# Substitutions in a nanobody designed against CutA

The target was the periplasmic divalent cation tolerance protein CutA from Parvibaculaceae.

Target sequence: MSDPDAIVFIYLTAPSQAEAERLAGAVIEAGQAACVNMLPGMKSMYMWQGALQSESEVAMLFKTTRQKCKAAMETIVRMHPYDTPAVTAFAACDVDPRFAAWVNAETQDKN

Starting nanobody, numbered sequentially rather than by an antibody scheme: DVQLVESGGGLVQPGGSLRLSCAASESIFGKRLMAWYRQGPGEQRELVAVIFLSGYLIYADSVKGRFTISRDNAKNMVYLLMSNLRPEDTAVYYCNRDRTDPWGQGTQVTVSS

Predicted starting complex, target first:
């Protein structure tokens, strides 16, 4: 049984800094993640329709909780400019307790 | 029932200004970020500017310092003030919230001498 307060990372890429910031702001304002790292200057390479592609993108790493992970991923996929965005989540094996407390506080539901 | 109506486009000379408007239903406007996009001939639709519910603003690098997005919550309106227009800004401009609604007809902006 998974701990709902456990820290989860969500990794994805966005096609530009402006799109990355749009996704980041939407997720964070909704309380679905505490923060995000956005790393520009990366290239994505992949095969598409038989041809090797190389695109500049922005890597994004959200920090959230297991409880909020599904909602955050749904928001990201809904708003992403790609039809099939590369969005994956993975659990932290360990975390500083003060950071975990802050992430949990920032992702609490507000009624 | 949900509608997004863009207006304010036209023909303008380089260096000129235009103000675009987007009318949105109250159900769209009050709960979400609003954004402007544009699509040039034969191009993909690209993000131009975003205004978040909090008032935080984002601009594409190509328009920073020249375009200003704003909103009027009382009128359910979003605006894009475009200054120092360039031929590269020629496109159909669209507003949308989080890309989940059907796109409107857009408003044509043409920057030509």
């Amino acid at each position: 049984m998974s701990d709902p307060d456990a820290i989860v990372f969500i990794y994805l890429t966005a096609p530009s800094q402006a799109e990355a910031e749009r996704l980041a702001g939407a997720v964070i304002e909704a309380g679905q993640a505490a923060c995000v790292n956005m790393l520009p200057g990366m290239k994505s390479m992949y095969m598409w329709q038989g041809a090797l592609q190389s695109e500049s993108e922005v890597a994004m790493l959200f920090k959230t909780t297991r409880q909020k992970c599904k909602a955050a991923m749904e928001t990201i996929v809904r708003m992403h400019p790609y039809d099939t965005p590369a969005v994956t989540a993975f659990a932290a094996c360990d975390v500083d307790p003060r950071f975990a407390a802050w992430v949990n506080a920032e992702t609490q539901d507000k009624n | 029932d949900v509608q997004l109506v863009e207006s304010g486009g036209g023909l303008v000379q380089p260096g000129g200004s235009l103000r675009l408007s987007c009318a949105a239903s109250e159900s769209i406007f009050g709960k979400r970020l609003m954004a402007w996009y544009r699509q040039g001939p034969g191009e993909q639709r690209e993000l131009v500017a975003v205004i978040f519910l909090s008032g935080y603003l984002i601009y594409a690098d190509s328009v920073k310092g020249r375009f200003t997005i704003s909103r009027d919550n009382a009128k359910n309106m979003v605006y894009l003030l475009m200054s120092n227009l360039r031929p590269e800004d020629t496109a159909v401009y669209y507003c949308n919230r989080d890309r989940t609604d059907p796109w409107g007809q857009g408003t044509q902006v043409t920057v030509s001498s």

All structures and binding outcomes described here came from a model, and none was measured.

## Glu52, Lys53, Val98 and Gly99

With glutamate in place of the binder's Phe52, lysine of Leu53, valine of Asp98 and glycine of Arg99, computed binding went down. Phe52 had rested against target Arg22, Gly25 and Glu29, and Asp98 had formed a salt bridge with target Arg78. Either loss could have mattered, but the mutant could not be placed reliably.

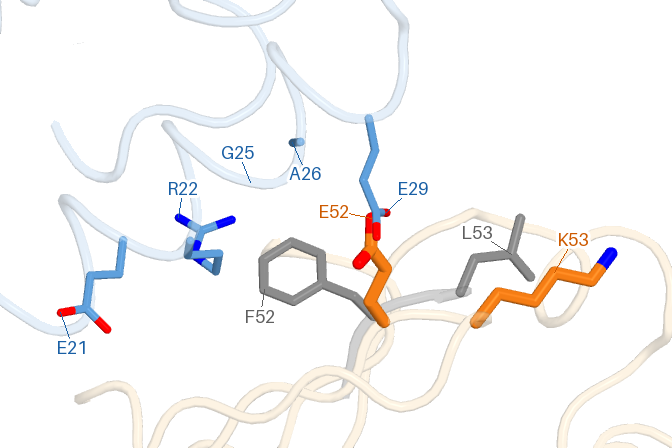
Glu52 and Lys53 (orange) replacing Phe52 and Leu53 (gray), with target Arg22, Gly25 and Glu29 (blue). In every panel, a dashed line is a polar contact in that particular model; a bond that most other predictions lack is treated as absent in the text.

## Arg56

Arginine in place of Tyr56 was predicted to be harmful. The tyrosine had only grazed target Glu21. An opposite charge might seem suitable there, and with the mutant's pose uncertain, the contacts did not explain the result.

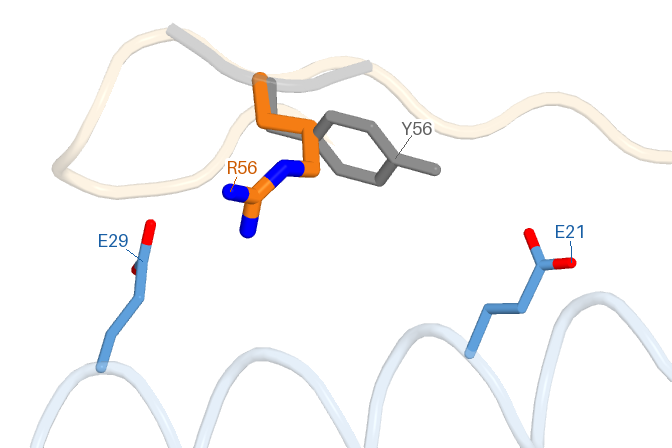
Arginine in place of Tyr56, with target Glu21 and Glu29.

## Phe50, Pro52, Thr58 and Phe59

Phenylalanine in place of Val50, proline of Phe52, threonine of Ile58 and phenylalanine of Tyr59 were together disfavored by the calculation. Val50, Phe52 and Ile58 had covered the target helix from Ala18 to Glu29. No dependable pose emerged, but reshaping this nonpolar surface plausibly spoiled its fit.

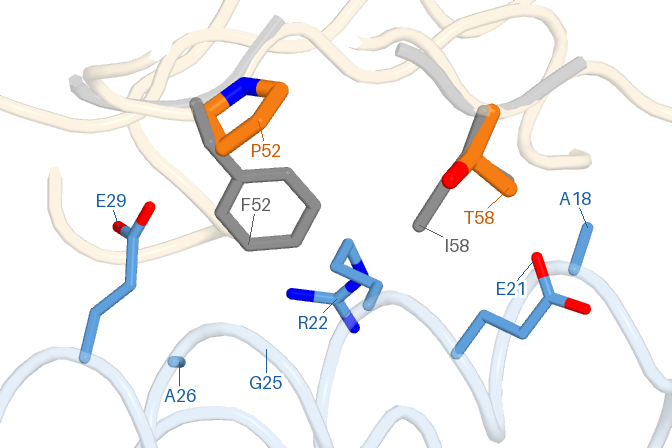
Binder substitutions Pro52 and Thr58, with target Ala18, Arg22 and Glu29.

## Asn52, Leu58, Arg98 and Lys99

A mutant with asparagine in place of Phe52, leucine of Ile58, arginine of Asp98 and lysine of Arg99 was less likely to bind, by the model. Its contacts were unresolved. Reversing the charge at position 98 may have turned the salt bridge with target Arg78 into a repulsion, although that substitution was not isolated.

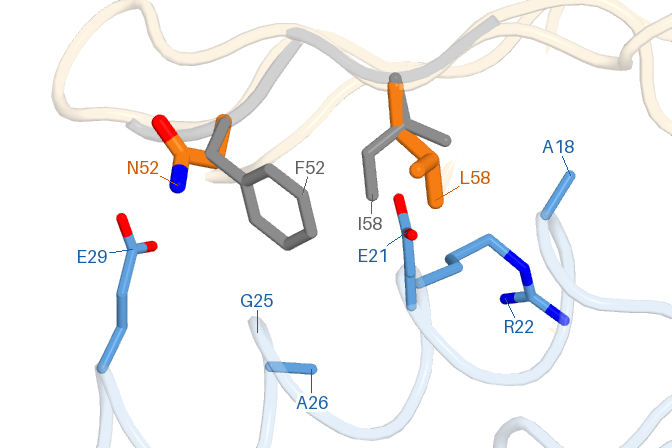
Binder substitutions Asn52 and Leu58, with target Ala18, Arg22 and Glu29.

## Arg52, Asn53, Phe59 and Asn99

Arginine in place of Phe52, asparagine of Leu53, phenylalanine of Tyr59 and asparagine of Arg99 weakened the modelled interaction. The pose was uncertain, but one possible cause was a positive charge where Phe52 had lain against target Arg22.

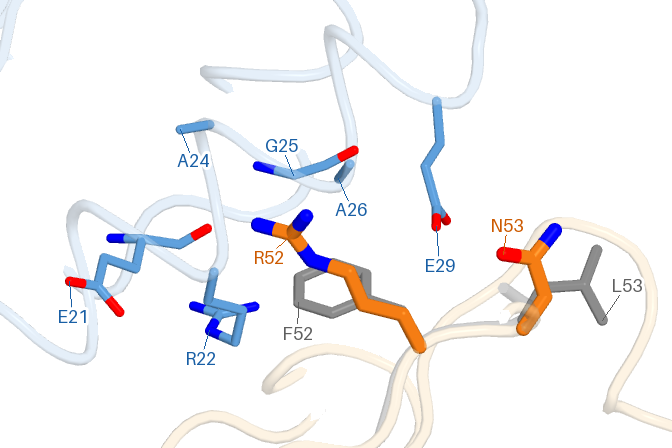
Binder substitutions Arg52 and Asn53, with target Arg22, Gly25 and Glu29.

## Phe33 and Phe58

Phenylalanine in place of both Leu33 and Ile58 lowered computed binding. Leu33 had lightly brushed target Arg22, Ala26 and Met79, while Ile58 had sat against target Ala18 and Glu21. The rings may have been too bulky, though no reliable structure confirmed this.

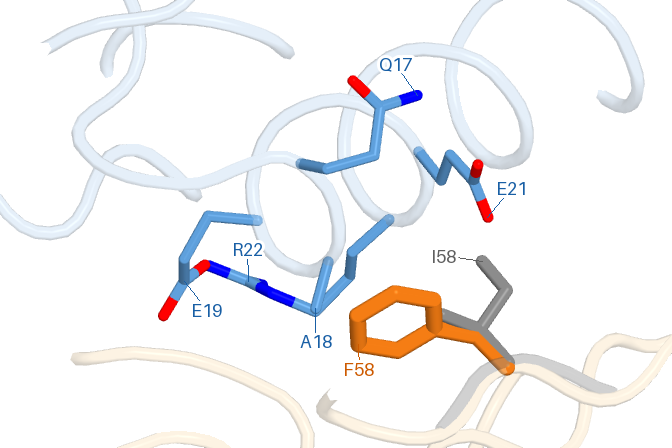
Phenylalanine in place of Ile58, with target Ala18 and Glu21.

## Thr33 and Leu58

Threonine in place of Leu33 and leucine in place of Ile58 were predicted to be harmful, and the starting sequence remained the working design. The mutant had no well-defined pose. Neither substitution added bulk, suggesting that shape or nonpolar character also mattered at one or both positions.

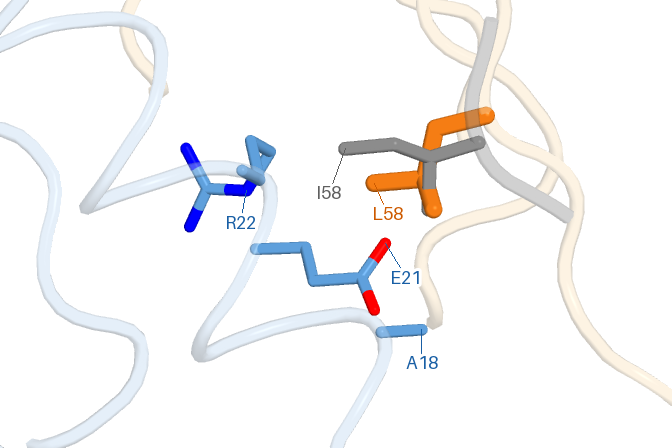
Leucine in place of Ile58, with target Ala18, Glu21 and Arg22.

## Lys53, Arg56, Val58 and Lys99

With lysine in place of Leu53, arginine of Tyr56, valine of Ile58 and lysine of Arg99, computed binding went up, and this mutant became the working design.

Arg99 had touched target Pro81 while lying near the like charge of target Arg22. Lys99 instead lay along target Arg78 and hydrogen-bonded to the target backbone at Val77, His80 and Tyr82, as suits an ammonium group among carbonyl oxygens. The Lys53 backbone gained a hydrogen bond to target Glu29, while Val58 and Arg56 kept their predecessors' contacts. Elsewhere, binder Leu33 settled against target Arg22, and binder Tyr37 hydrogen-bonded to it. No single substitution could be credited, and Arg56 alone had been disfavored.

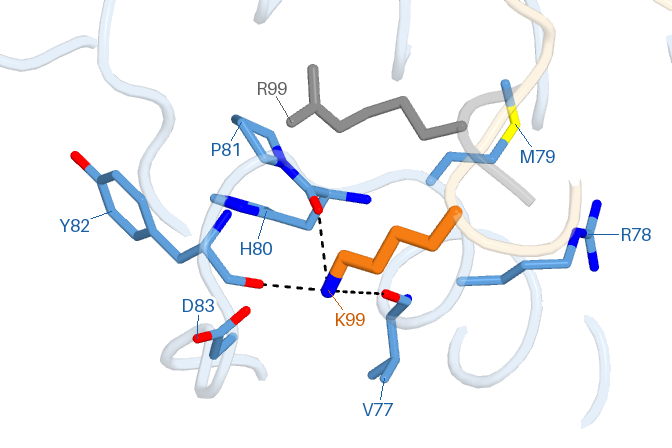
Lysine in place of Arg99, with target Val77, Arg78, His80 and Tyr82.

## Phe28, Tyr32, Pro33 and Ile58

Phenylalanine in place of Ile28, tyrosine of Arg32, proline of Leu33 and isoleucine of Val58 made the modelled interaction much weaker. The new contacts could not be assigned. Proline may have distorted the loop and cost Leu33's packing against target Arg22, Ala26 and Met79, though the other substitutions could have contributed.

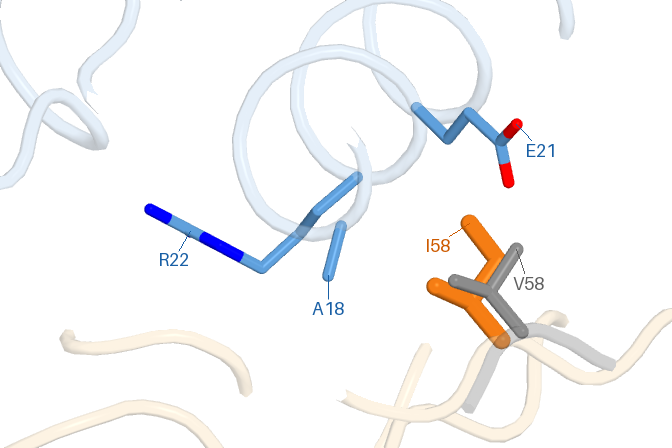
Isoleucine in place of Val58, with target Ala18, Glu21 and Arg22.

## Asp50 and Tyr54

Aspartate in place of Val50 and tyrosine in place of Ser54 were strongly disfavored by the calculation. Val50 had leaned on target Arg22, and Ser54 had hydrogen-bonded to target Glu29 through both backbone and side chain. Burying a charge or crowding those bonds could explain the result, but no trustworthy pose was obtained.

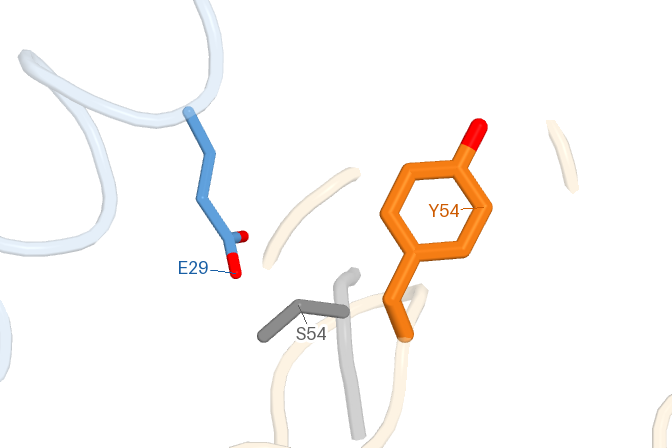
Tyrosine in place of Ser54, with target Glu29.

## Ile32

Isoleucine in place of Arg32 was predicted to be helpful and was carried forward. Arg32 had been close to target Arg78, whereas isoleucine made no lasting target contact. The gain probably reflected relief of charge repulsion, and it came despite loss of the backbone hydrogen bond from binder Ser54 to target Glu29.

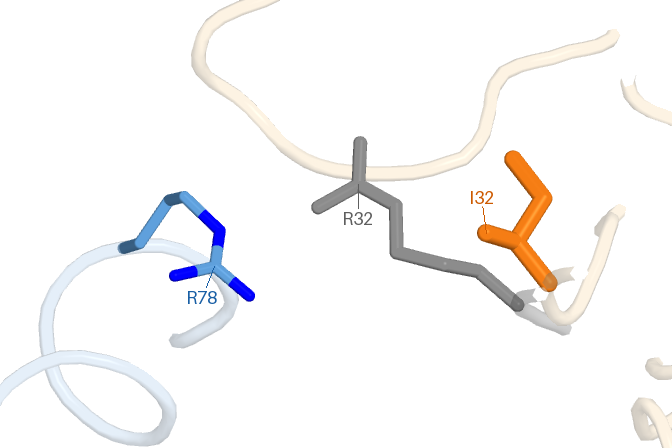
Isoleucine in place of Arg32, with target Arg78.

## Glu33 and Asp54

With glutamate in place of Leu33 and aspartate in place of Ser54, computed binding fell sharply. Although the geometry was uncertain, Glu33 would have brought charge toward the target's nonpolar Ala26 and Met79, and Asp54 would have replaced a hydrogen-bond donor with a like charge beside target Glu29.

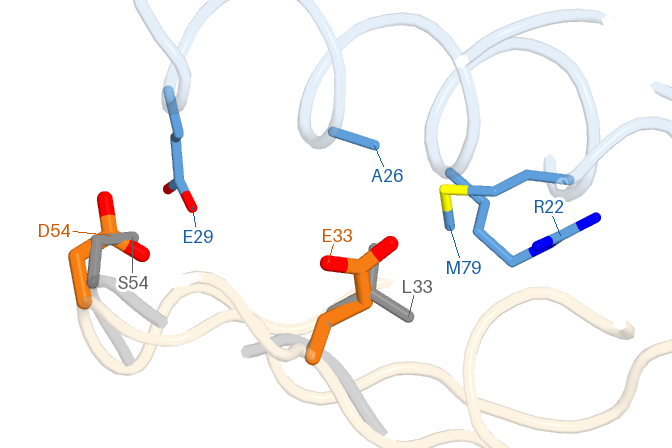
Binder substitutions Glu33 and Asp54, with target Arg22, Ala26, Glu29 and Met79.

## Ser30

Serine in place of Gly30 was predicted to be harmless but offered no clear gain, and it was not kept. Neither residue engaged the target consistently, which fitted the neutral result.

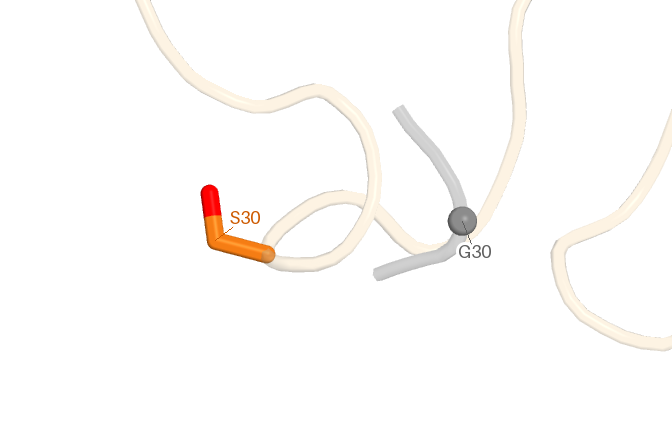
Serine in place of Gly30, with no target residue near enough to draw.

## Glu35, His52, Met59 and His99

Glutamate in place of Ala35, histidine of Phe52, methionine of Tyr59 and histidine of Lys99 left the mutant far less likely to bind, by the model. In the working design at this stage, Ala35 had no persistent target contact, and Tyr59 and Lys99 made only glancing ones. The mutant's pose was unresolved, but poorer helix packing at position 52 or an ill-accommodated charge at 35 may have contributed.

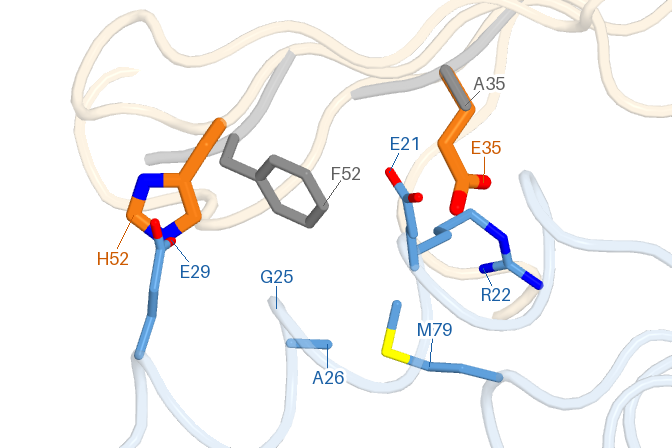
Binder substitutions His52 and Glu35, with target Arg22, Gly25, Glu29 and Met79.

## Met31 and Leu52

Methionine in place of Lys31 and leucine in place of Phe52 strengthened the modelled interaction, and both entered the working design. Position 31 had no stable target contact before or after. Leu52 still lay against target Gly25 and Glu29 but no longer against Arg22. The smaller side chain may have fitted the helix better, although the two effects were not separated.

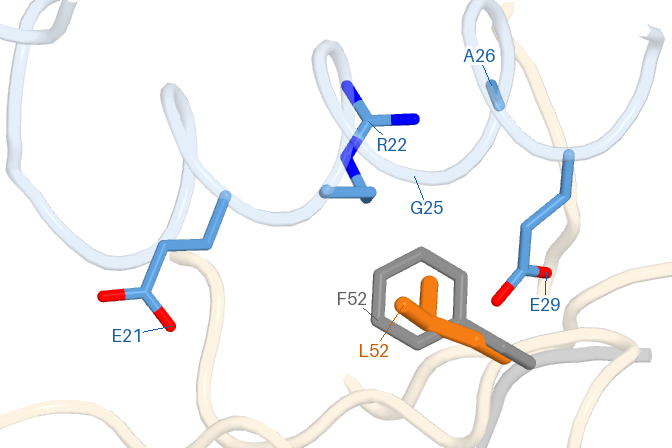
Leucine in place of Phe52, with target Arg22, Gly25 and Glu29.

## Ile52

Isoleucine in place of Leu52 was disfavored by the calculation. It kept the contact with target Glu29 but lost that with Gly25. Branching nearer the backbone probably made it less able to fill the shallow hollow that glycine leaves on a helix.

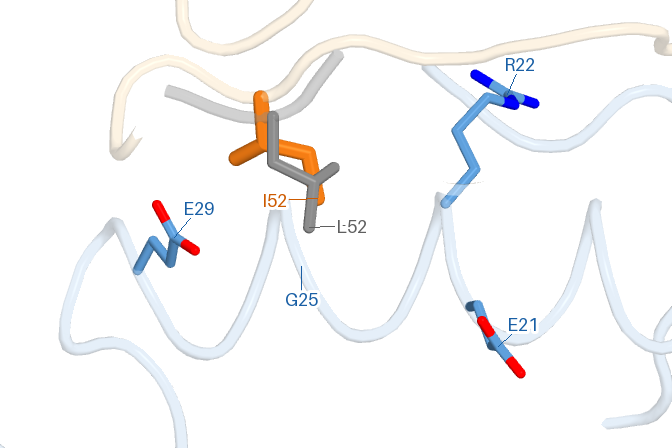
Isoleucine in place of Leu52, with target Gly25 and Glu29.

## Asp99

With aspartate in place of Lys99, computed binding went down. In the working design, Lys99 had hydrogen-bonded to the target backbone at Val77, His80 and Tyr82 and rested along Arg78. Aspartate merely skimmed target Arg78, and binder Asp98 also lost its packing there. The likely reason was that a short carboxylate could neither reach nor donate to those carbonyls.

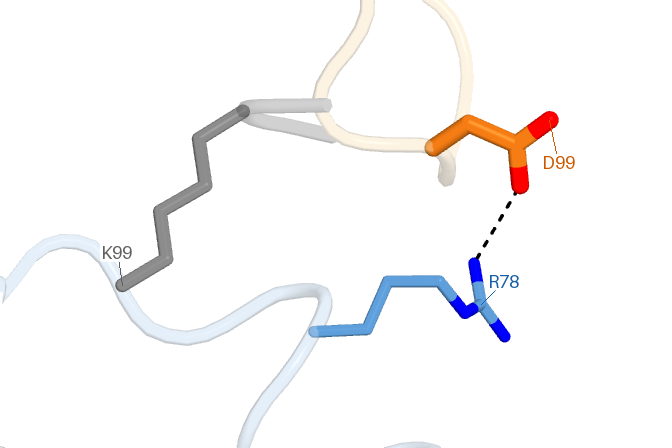
Aspartate in place of Lys99, with target Arg78.

## Trp33, Lys54, Phe59 and Arg99

Tryptophan in place of Leu33, lysine of Ser54, phenylalanine of Tyr59 and arginine of Lys99 were predicted to be very harmful. The complex could not be modelled with confidence. Larger side chains may have disrupted Leu33's packing, Ser54's bonds to target Glu29, or Lys99's bonds to the target backbone.

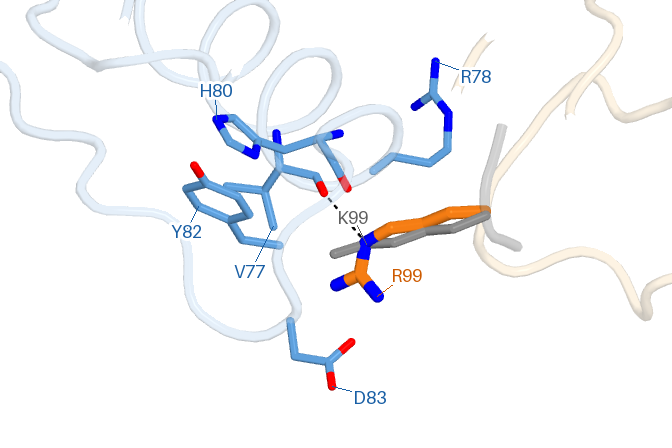
Arginine in place of Lys99, with target Val77, Arg78, His80 and Tyr82.

## Phe52, Tyr54, Ser99 and Ile100

With phenylalanine in place of Leu52, tyrosine of Ser54, serine of Lys99 and isoleucine of Thr100, the modelled interaction became much weaker. Thr100 had rested on target Arg78, and the new contacts were undetermined. Earlier working designs had accommodated Phe52, so losing the hydrogen bonds of Ser54 and Lys99 seemed a likelier main cause.

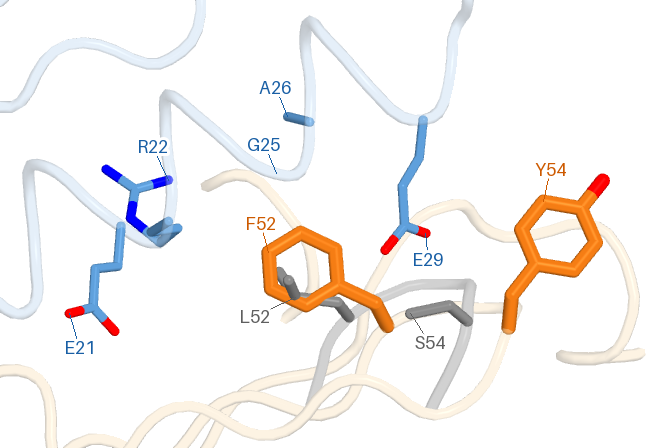
Binder substitutions Phe52 and Tyr54, with target Arg22, Gly25 and Glu29.

## The final design and what the target favored

The best design carried Met31, Ile32, Leu52, Lys53, Arg56, Val58 and Lys99. By the model, it was far more likely to bind than the starting nanobody, and its interface was predicted with moderate confidence.

Final sequence: DVQLVESGGGLVQPGGSLRLSCAASESIFGMILMAWYRQGPGEQRELVAVILKSGRLVYADSVKGRFTISRDNAKNMVYLLMSNLRPEDTAVYYCNRDKTDPWGQGTQVTVSS

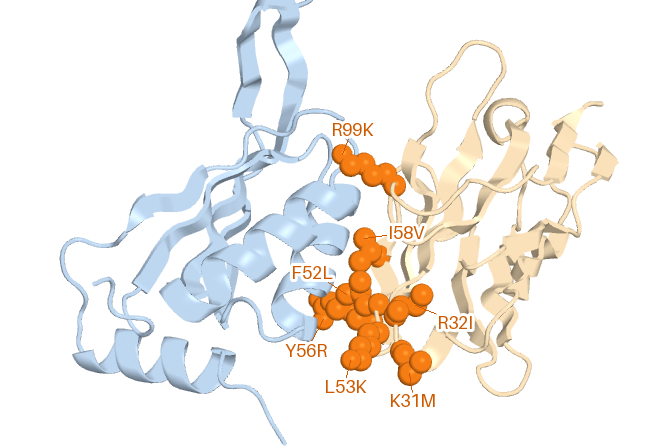
The final complex, with the target pale blue, the binder pale orange and side chains that differ from the start as orange spheres.

Along the target helix from Ala18 to Glu29, the predictions favored moderately sized aliphatic side chains on the binder: Leu33, Leu47, Val50, Leu52 and Val58, with leucine preferred to isoleucine at 52. Hydrogen bonds supplemented this packing, from binder Tyr37 to target Arg22, and from the small, polar Ser54 and the Lys53 backbone to target Glu29.

Around target Arg78, the favored designs had an acidic Asp98 for the salt bridge, Thr100 for packing and an uncharged residue at 32. Position 99 was best served by lysine, a long donor able to reach the target backbone at Val77, His80 and Tyr82.

The predictions argued most directly against arginine at 32, isoleucine at 52 and aspartate at 99. Bulky or charged residues at 33, 50 and 54, and loss of the acid at 98, also appeared best avoided, although that evidence came only from combined substitutions.